Fitting a nanobody to a mixed polar and greasy face of CyaY

A protein surface that is neither oily nor fully charged is awkward to grip. Greasy side chains find only small patches to cover, while polar groups must be matched closely or they lose their water for nothing. The site here poses that problem: strands offer an exposed tryptophan and a few small hydrophobic residues, set among glutamate, lysine, asparagine, glutamine and histidine, with arginines on the neighbouring loops. The target is the iron-sulfur cluster assembly protein CyaY from Burkholderiaceae, a bacterial relative of frataxin. The binder is a nanobody, a single antibody domain that makes contact through three loops, CDR1, CDR2 and CDR3. Both the structures and the outcomes described here are computed, not measured at the bench, so every gain or loss is a prediction.

Residues are numbered sequentially along each chain as shown.

Target sequence: MTETEFLQQVKVLFDAIGEHIEAKEADLDVLAHGAVLEIENDDGQKVIVNQQASMNEVWLASREGGYHFKFADGTWVNTRDGADFWVYLERALALLTA

Starting nanobody: QVQLQESGGGLVAAGGSLRLSCAASGNISDLLLMGWYRQAPGKERELVASITNDGYTYYADSVKGRFTISRDNAKNTVYLAMASLKPEDTAVYYCAAAGLESLLGEITDPALWAYWGQGTQVTVSS

Co-folded model of the target and the binder:
């Protein structure tokens, strides 16, 4: 995967995350700046999604921990267990809405 | 406030091995990432290896297959096992750490790492 292809897929993912959060109508704020997308609740707790272009990965971080994803076969999958990014994102967002 | 203490540097012949240690103390509960940077004379600091609190590792291409990073969470200590050392590995090696708020960019950018040790010299003789 070229760096250009990686960055294109990251943009698609970040746009999709923003639309997903907006559609949830949860009390969550989304701030996108450059390679980083921050999701925050009213208590100041955060989930961070960032790109790691040097590794061709997207990282997801929350108070639960850090997780790493690569783009394979049209989807973002966890580099350790192969699970879908969106499963991990929903789990992280549940920490903010609980 | 986090404090990082490196140890294990020294002089070693080419082809030899060293093991660096970095112990973290203070308010360490928020750390997500620890790693090793190195700076050779006349060069910029470069990320050598990193490890997350759950064990996910990264290695620079120049050290893949020769260096191994590991973490003992009970001791809050990160290790860098360096094998097949070459003269070009000669540098000051710095332990670094980052929390959630520091992950607002690339881990290869030294500016994103909030905490740094004092450095330990590794010298590889030909």
């Amino acid at each position: 995967m070229t760096e250009t292809e990686f960055l294109q897929q990251v943009k698609v993912l970040f746009d999709a995350i923003g639309e997903h959060i907006e559609a949830k109508e949860a009390d969550l704020d989304v701030l996108a700046h450059g390679a980083v997308l921050e999701i925050e609740n009213d208590d100041g707790q955060k989930v961070i999604v960032n790109q790691q272009a040097s590794m061709n990965e997207v990282w997801l971080a929350s108070r639960e921990g850090g997780y790493h994803f690569k783009f394979a076969d049209g989807t973002w999958v966890n580099t350790r267990d192969g699970a879908d990014f969106w499963v991990y994102l929903e789990r992280a967002l549940a920490l903010l809405t609980a | 406030q986090v404090q990082l203490q490196e140890s294990g540097g020294g002089l070693v012949a080419a082809g030899g091995s060293l093991r660096l240690s970095c112990a973290a103390s203070g308010n360490i509960s928020d750390l997500l990432l620890m790693g090793w940077y190195r700076q050779a004379p006349g060069k910029e600091r470069e990320l050598v290896a990193s490890i997350t609190n759950d064990g996910y590792t990264y290695y620079a291409d120049s050290v893949k297959g020769r260096f191994t990073i590991s973490r003992d969470n009970a001791k809050n200590t990160v290790y860098l096992a360096m094998a097949s050392l070459k003269p070009e590995d000669t540098a000051v090696y710095y332990c670094a750490a980052a929390g959630l708020e520091s992950l607002l960019g690339e881990i290869t950018d030294p500016a994103l790492w909030a905490y740094w040790g004092q450095g330990t010299q590794v010298t590889v003789s030909s």

In the starting model, CDR3 lies along the strands. Binder residues Leu103, Gly105 and Ile107 make backbone hydrogen bonds to target residues Asn50 and Gln52, and Leu100 and Leu104 cover target Ile48. CDR2 reaches the loops, where binder Asp54 forms a salt bridge with target Arg80 and binder Tyr56 sits among Glu57, His68, Thr79 and Arg80. Each round below edits the current lead, meaning the best design so far.

Round 1 makes two CDR3 edits together, L100W/G105T. Leu100 rests on target Ile48 and Ala61, while Gly105 makes backbone hydrogen bonds to target Asn50 and Gln52. The pair is predicted to be advantageous, and it becomes the current lead. Trp100 keeps both old contacts and extends over target Lys46, Ser62 and Arg63; Thr105 keeps the same backbone bonds. The broader aromatic surface at 100 is a plausible reason, but the two edits are not separated here.

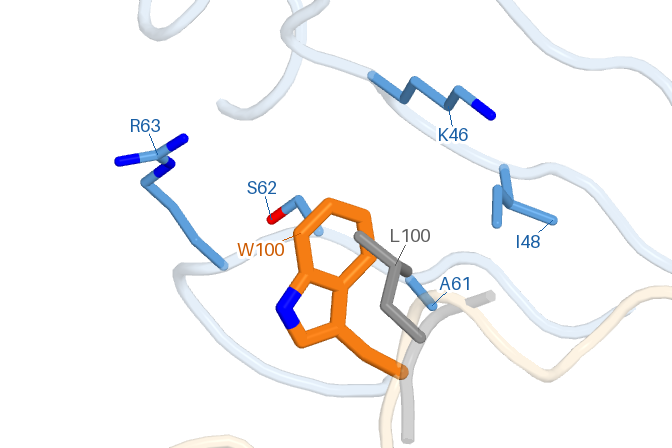
L100W, with the old side chain in gray, the new one in orange and target residues Lys46, Ile48, Ala61, Ser62 and Arg63 in blue. Here and below, any dashes link polar atoms that lie close in one sampled model; the text follows the consensus of the predictions, so the two can differ.

Round 2 turns to CDR2 with Y56N. Tyr56 hydrogen-bonds to target Glu57 and Thr79 and lies against Glu57, His68, Thr79 and Arg80. The modelled interaction gets weaker, so the lead stays as it was. Asn56 keeps only the hydrogen bond to Glu57, and a few small contacts gained elsewhere do not make up the difference. The likely reason is size: asparagine is polar but has no ring to cover the neighbouring residues.

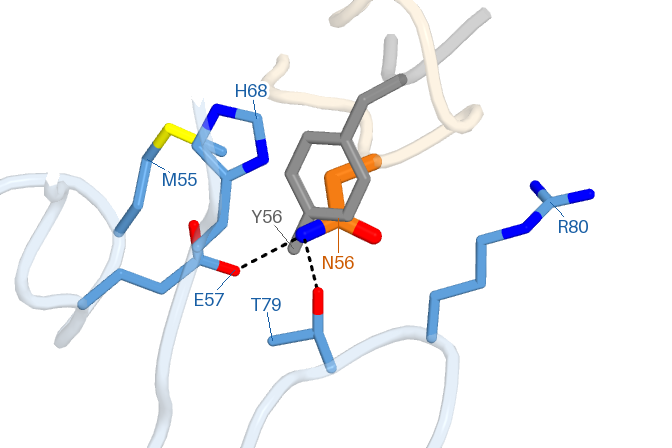
Y56N, drawn with target residues Met55, Glu57, His68, Thr79 and Arg80.

Round 3 pairs Y56F with E106D. Tyr56 has the contacts just described; Glu106, in CDR3, lies against target Gln52 and Ala53, and its side chain hydrogen-bonds to the backbone of Ala53 and Ser54 and to Ser54 itself. Together the edits are expected to hurt badly, and neither is kept. The model gives no reliable placement for Phe56 or Asp106, so contacts cannot explain the loss. Phenylalanine does lack tyrosine's hydroxyl, and aspartate is shorter than glutamate, but the blame cannot be divided.

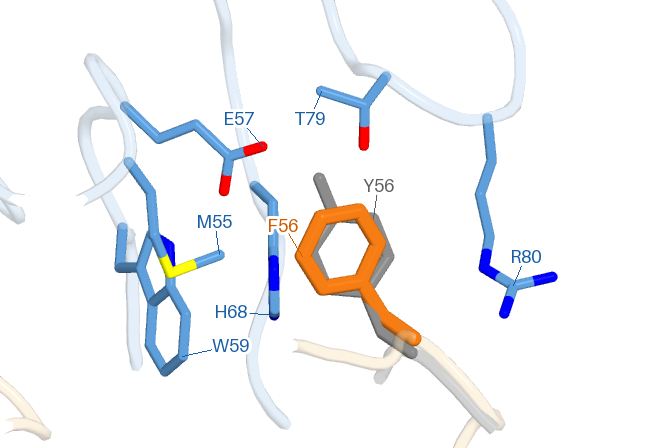
Y56F, drawn with target residues Met55, Glu57, Trp59, His68, Thr79 and Arg80.

Round 4 moves to CDR1 with L33I. Leu33 sits against target Trp59. The edit is predicted to be tolerated, with essentially no change, and the lead is not replaced. Ile33 still rests on Trp59, although Glu106 loses its hydrogen bond to Ser54. The two side chains are equally greasy and the same size, which probably explains the near tie.

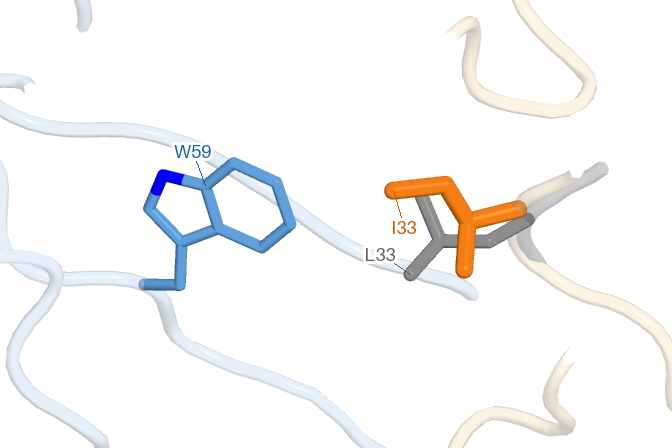
L33I, drawn with target residue Trp59.

Round 5 returns to position 56 with Y56I, replacing the tyrosine that bonds to target Glu57 and Thr79 and covers Glu57, His68, Thr79 and Arg80. This is predicted to be severely damaging, and the lead stands. Ile56 touches only His68. An aliphatic side chain cannot hydrogen-bond, which likely leaves the polar groups around it unanswered.

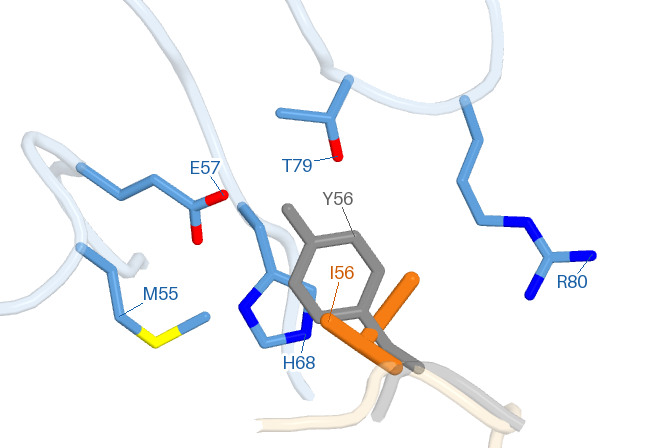
Y56I, drawn with target residues Met55, Glu57, His68, Thr79 and Arg80.

Round 6 tests Y58L, also in CDR2. Tyr58 lies against target Met55. The edit is expected to hurt, and Tyr58 remains in the lead. Leu58 still contacts Met55, but Tyr56 loses its hydrogen bond to Thr79 and Trp100 its contact with Ile48. The direct contact looks unchanged, so the cost may come from these shifts nearby; the model does not show why they happen.

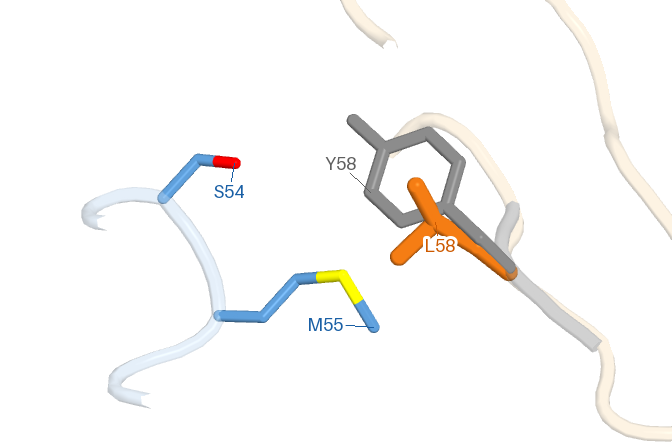
Y58L, drawn with target residues Ser54 and Met55.

Round 7 makes the edit D54L. Asp54 forms a salt bridge with target Arg80, and its backbone also hydrogen-bonds to that residue. With leucine the modelled interaction gets weaker, and the lead is unchanged. Leu54 keeps the backbone bond and gains contact with Tyr67, but the salt bridge is gone. Tyr56 also shifts, giving up Glu57 and its bond to Thr79 for contacts with Tyr67 and Asn78. Losing the negative charge opposite an arginine is the simplest explanation.

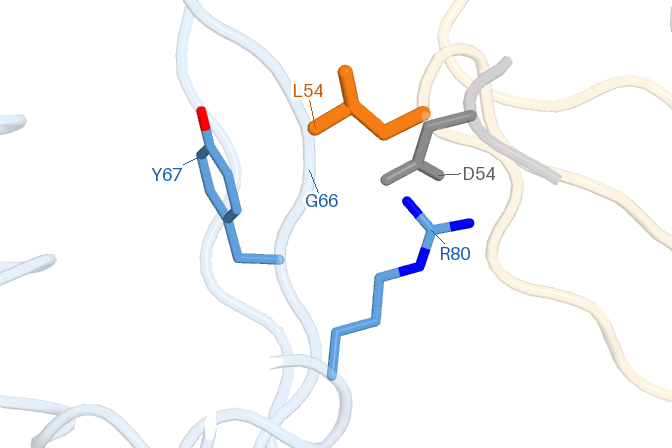
D54L, drawn with target residues Gly66, Tyr67 and Arg80.

Round 8 combines L104F and E106Y in CDR3. Leu104 now rests on target Glu38, and Glu106 contacts Gln52 and Ala53 and hydrogen-bonds to Ala53 and Ser54. The pair is predicted to be highly damaging, and the lead carries on without it. Neither new side chain can be placed with confidence, so the contacts do not show what fails. Both residues grow and one loses its charge, but nothing here separates the two effects.

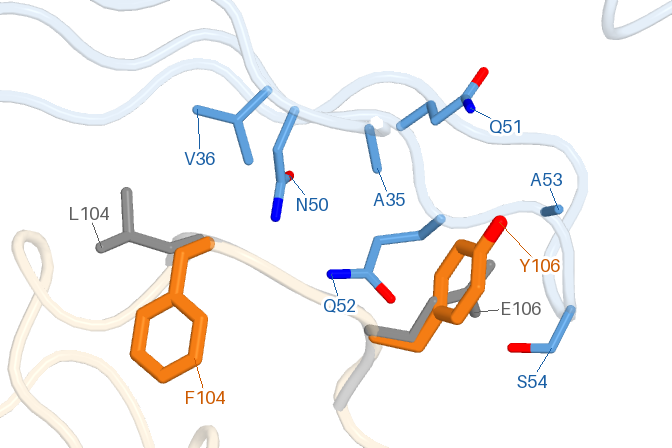
L104F/E106Y, drawn with target residues Ala35, Val36, Asn50, Gln51, Gln52, Ala53 and Ser54.

Round 9 tries Y56L, again replacing the tyrosine that bonds to target Glu57 and Thr79. The modelled interaction gets much weaker, and Tyr56 stays. Leu56 touches only His68, and the neighbouring Asp54 loses its salt bridge with Arg80. As with isoleucine, a purely greasy side chain probably cannot satisfy this polar pocket.

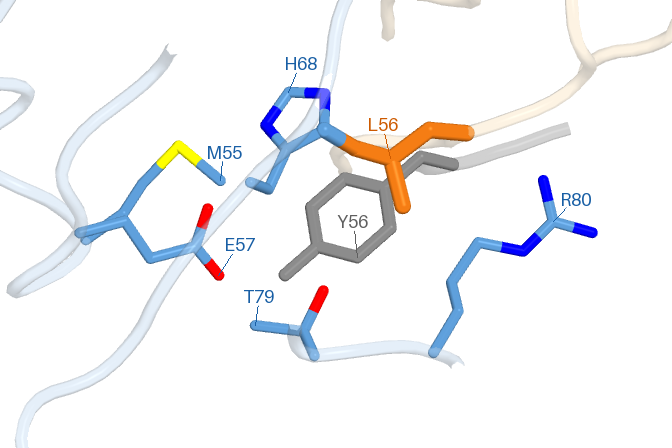
Y56L, drawn with target residues Met55, Glu57, His68, Thr79 and Arg80.

Round 10 joins L33I to W100Y. Leu33 rests on target Trp59, and Trp100 spans Lys46, Ile48, Ala61, Ser62 and Arg63. The combination is expected to hurt, so Leu33 and Trp100 both remain. Ile33 keeps its contact, while Tyr100 reaches only Ala61, Ser62 and Arg63. Because L33I alone made almost no difference, the smaller ring at 100 is the likelier cause.

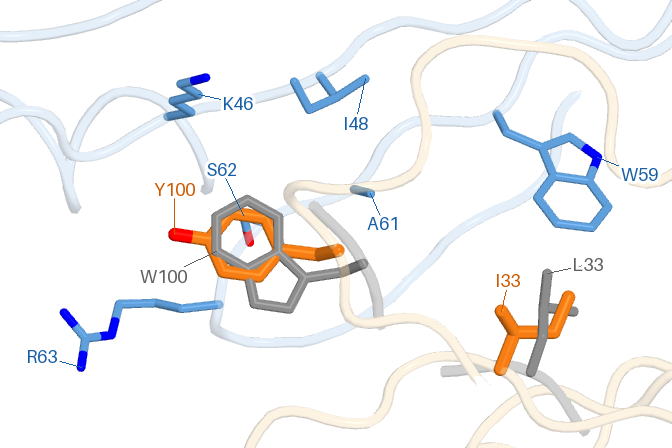
L33I/W100Y, drawn with target residues Lys46, Ile48, Trp59, Ala61, Ser62 and Arg63.

Round 11 pairs Y56L with Y58Q. Tyr56 makes its usual polar and packing contacts, and Tyr58 lies against target Met55. Together they are predicted to be severely damaging, and the lead holds. Neither new residue has a dependable position. Since Y56L alone was already expected to cost a great deal, this round says little about glutamine at 58.

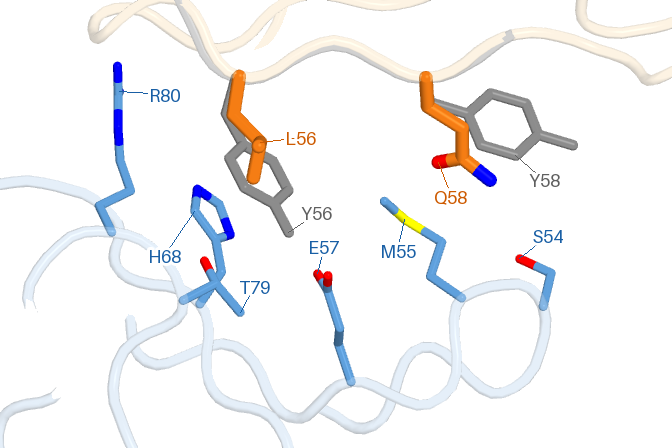
Y56L/Y58Q, with the variant laid onto the earlier design's pose, drawn with target residues Ser54, Met55, Glu57, His68, Thr79 and Arg80.

Round 12 edits G55Q, in CDR2. Gly55 comes only marginally near target Arg80. The change is predicted to be advantageous, and Gln55 joins the current lead. Yet Gln55 is also only marginally near Arg80, so the contacts do not explain the gain.

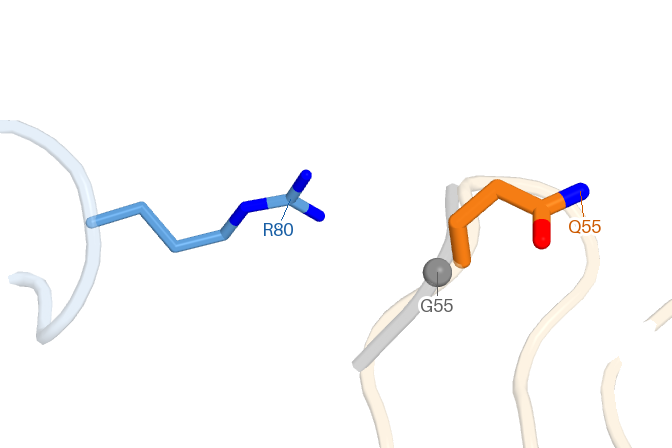
G55Q, drawn with target residue Arg80.

Round 13 gives position 33 an aromatic ring with L33F. Leu33 rests on target Trp59. The modelled interaction gets weaker, and Leu33 is retained. Phe33 still touches Trp59, and Leu103 even gains contact with Asn50, so the contact list does not account for the loss. Phenylalanine's greater bulk may fit poorly where leucine and isoleucine do equally well.

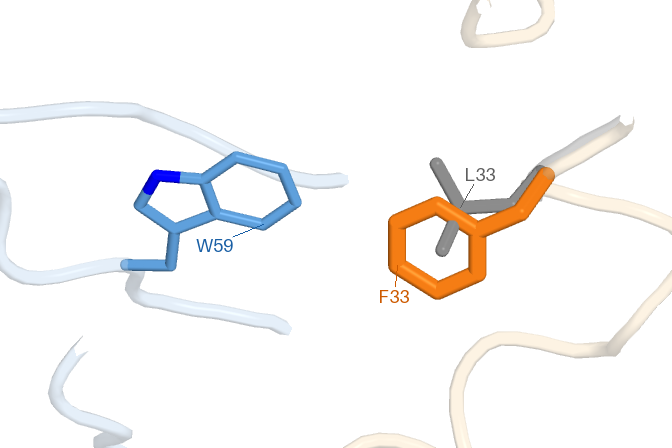
L33F, drawn with target residue Trp59.

Round 14 edits the adjacent CDR1 residue, L32Y. Leu32 makes only slight contact with target Gly66. The edit is expected to help, and Tyr32 is carried forward in the new lead. It lies against Trp59 and Gly66 and hydrogen-bonds to His68. Tyrosine probably suits this spot because it offers both an aromatic face and a polar group.

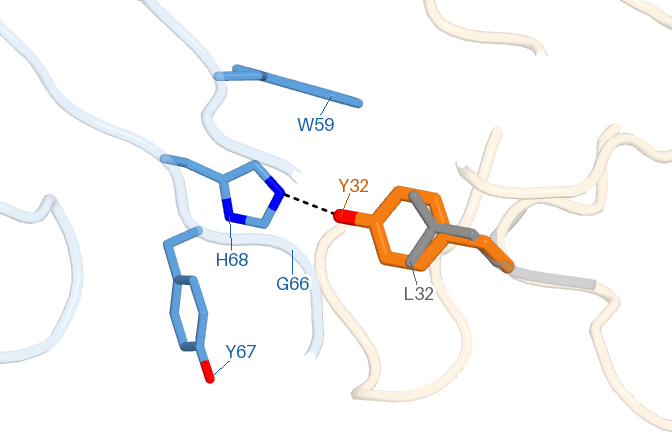
L32Y, drawn with target residues Trp59, Gly66, Tyr67 and His68.

Round 15 edits the same position again, Y32I, removing the ring that touches target Trp59 and Gly66 and the hydrogen bond to His68. It is predicted to be severely damaging, and Tyr32 stays. Ile32 touches only Gly65, and both Tyr56 and Leu103 lose contact with Trp59. Isoleucine can neither hydrogen-bond nor offer a ring, which likely explains much of the loss.

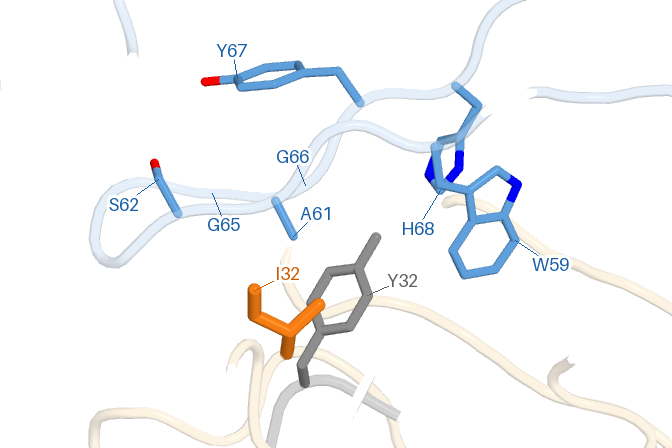
Y32I, drawn with target residues Trp59, Ala61, Ser62, Gly65, Gly66, Tyr67 and His68.

Round 16 makes the edit T57V in CDR2. Thr57 is at the edge of the interface, hardly meeting target Met55. The result is predicted to be neutral, and the lead does not change. Val57 is just as peripheral, and a residue with so little contact probably has little influence.

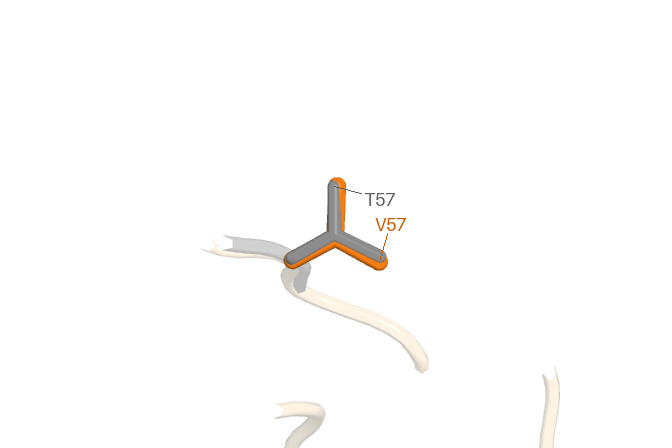
T57V, where no target residue is close enough to be drawn.

Round 17 edits T52I. Thr52 makes a faint contact with target His68. The modelled interaction gets much weaker, and Thr52 is kept. No trustworthy position emerges for Ile52, so the contacts give no cause; added bulk and lost polarity are both possible.

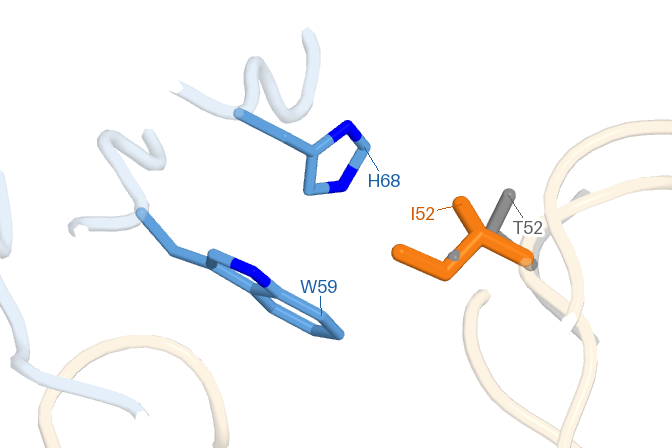
T52I, with the variant laid onto the earlier design's pose, drawn with target residues Trp59 and His68.

Round 18 places a positive charge at position 56 with Y56R. In the current lead, Tyr56 hydrogen-bonds to target Glu57 and Thr79 and covers Glu57, Trp59, His68, Thr79 and Arg80. The edit is predicted to be highly damaging, and the lead is unchanged. Arg56 forms a salt bridge with Glu57 and hydrogen bonds to His68 and Thr79, but its packing shrinks to His68 alone, and Ile107 loses contact with Gln52. The missing aromatic surface probably outweighs the new polar contacts.

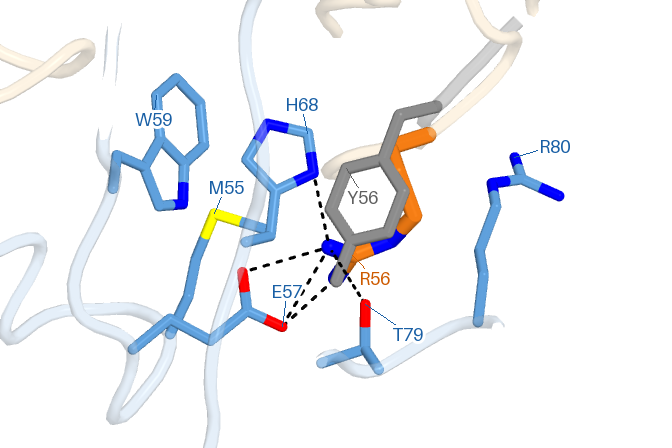
Y56R, drawn with target residues Met55, Glu57, Trp59, His68, Thr79 and Arg80.

The best design overall is therefore the lead from round 14, which combines L100W/G105T, G55Q and L32Y. It is predicted to be much better than the starting nanobody.

Final nanobody: QVQLQESGGGLVAAGGSLRLSCAASGNISDLYLMGWYRQAPGKERELVASITNDQYTYYADSVKGRFTISRDNAKNTVYLAMASLKPEDTAVYYCAAAGWESLLTEITDPALWAYWGQGTQVTVSS

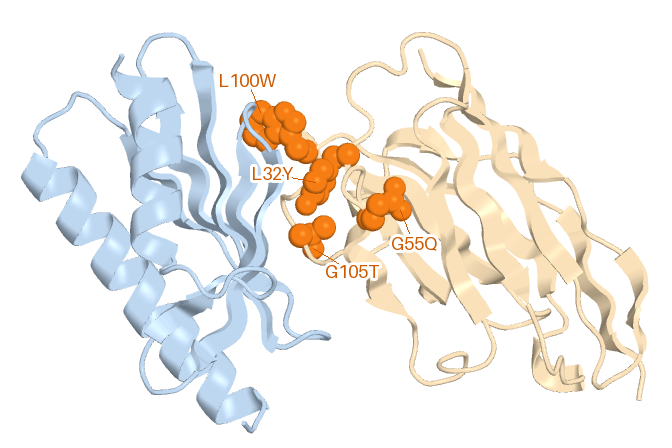
The whole final complex, with the target in pale blue, the binder in pale orange and the side chains that differ from the start as orange spheres.

What this target wants, according to the predictions, is aromatic side chains that can also form polar contacts. Binder position 56 is the clearest case: tyrosine pairs a ring with hydrogen bonds to target Glu57 and Thr79. Asparagine, isoleucine, leucine and arginine each replaced it alone, and all are expected to hurt. Phenylalanine also fared badly, but only alongside E106D. Position 32 follows the same logic, with tyrosine favored over leucine and strongly over isoleucine beside target Trp59 and His68.

Position 100 appears to want a large aromatic. Tryptophan covers the patch from target Lys46 to Arg63 most fully, though it was never tested on its own. Position 54 favors a negative charge facing target Arg80, and leucine there is expected to cost affinity. Position 33 accepts leucine or isoleucine against target Trp59, but not the bulkier phenylalanine. Tyrosine is preferred to leucine at 58, even though both touch target Met55.

Some preferences lack a visible cause. Glutamine is favored over glycine at 55, and threonine should stay at 52, where isoleucine is predicted to be very damaging. Position 57 seems indifferent to threonine or valine. In CDR3, keeping Leu104 and Glu106 is the cautious choice, since their replacements failed only in combination. Thr105 is compatible with the backbone bonds to target Asn50 and Gln52, but its own contribution is unknown.

The main things to avoid are purely greasy side chains at 32, 54 and 56, and the assumption that one new salt bridge can pay for a lost aromatic surface. A surviving contact is no guarantee either: several edits kept their nearest neighbour on the target and were still predicted to weaken the interaction.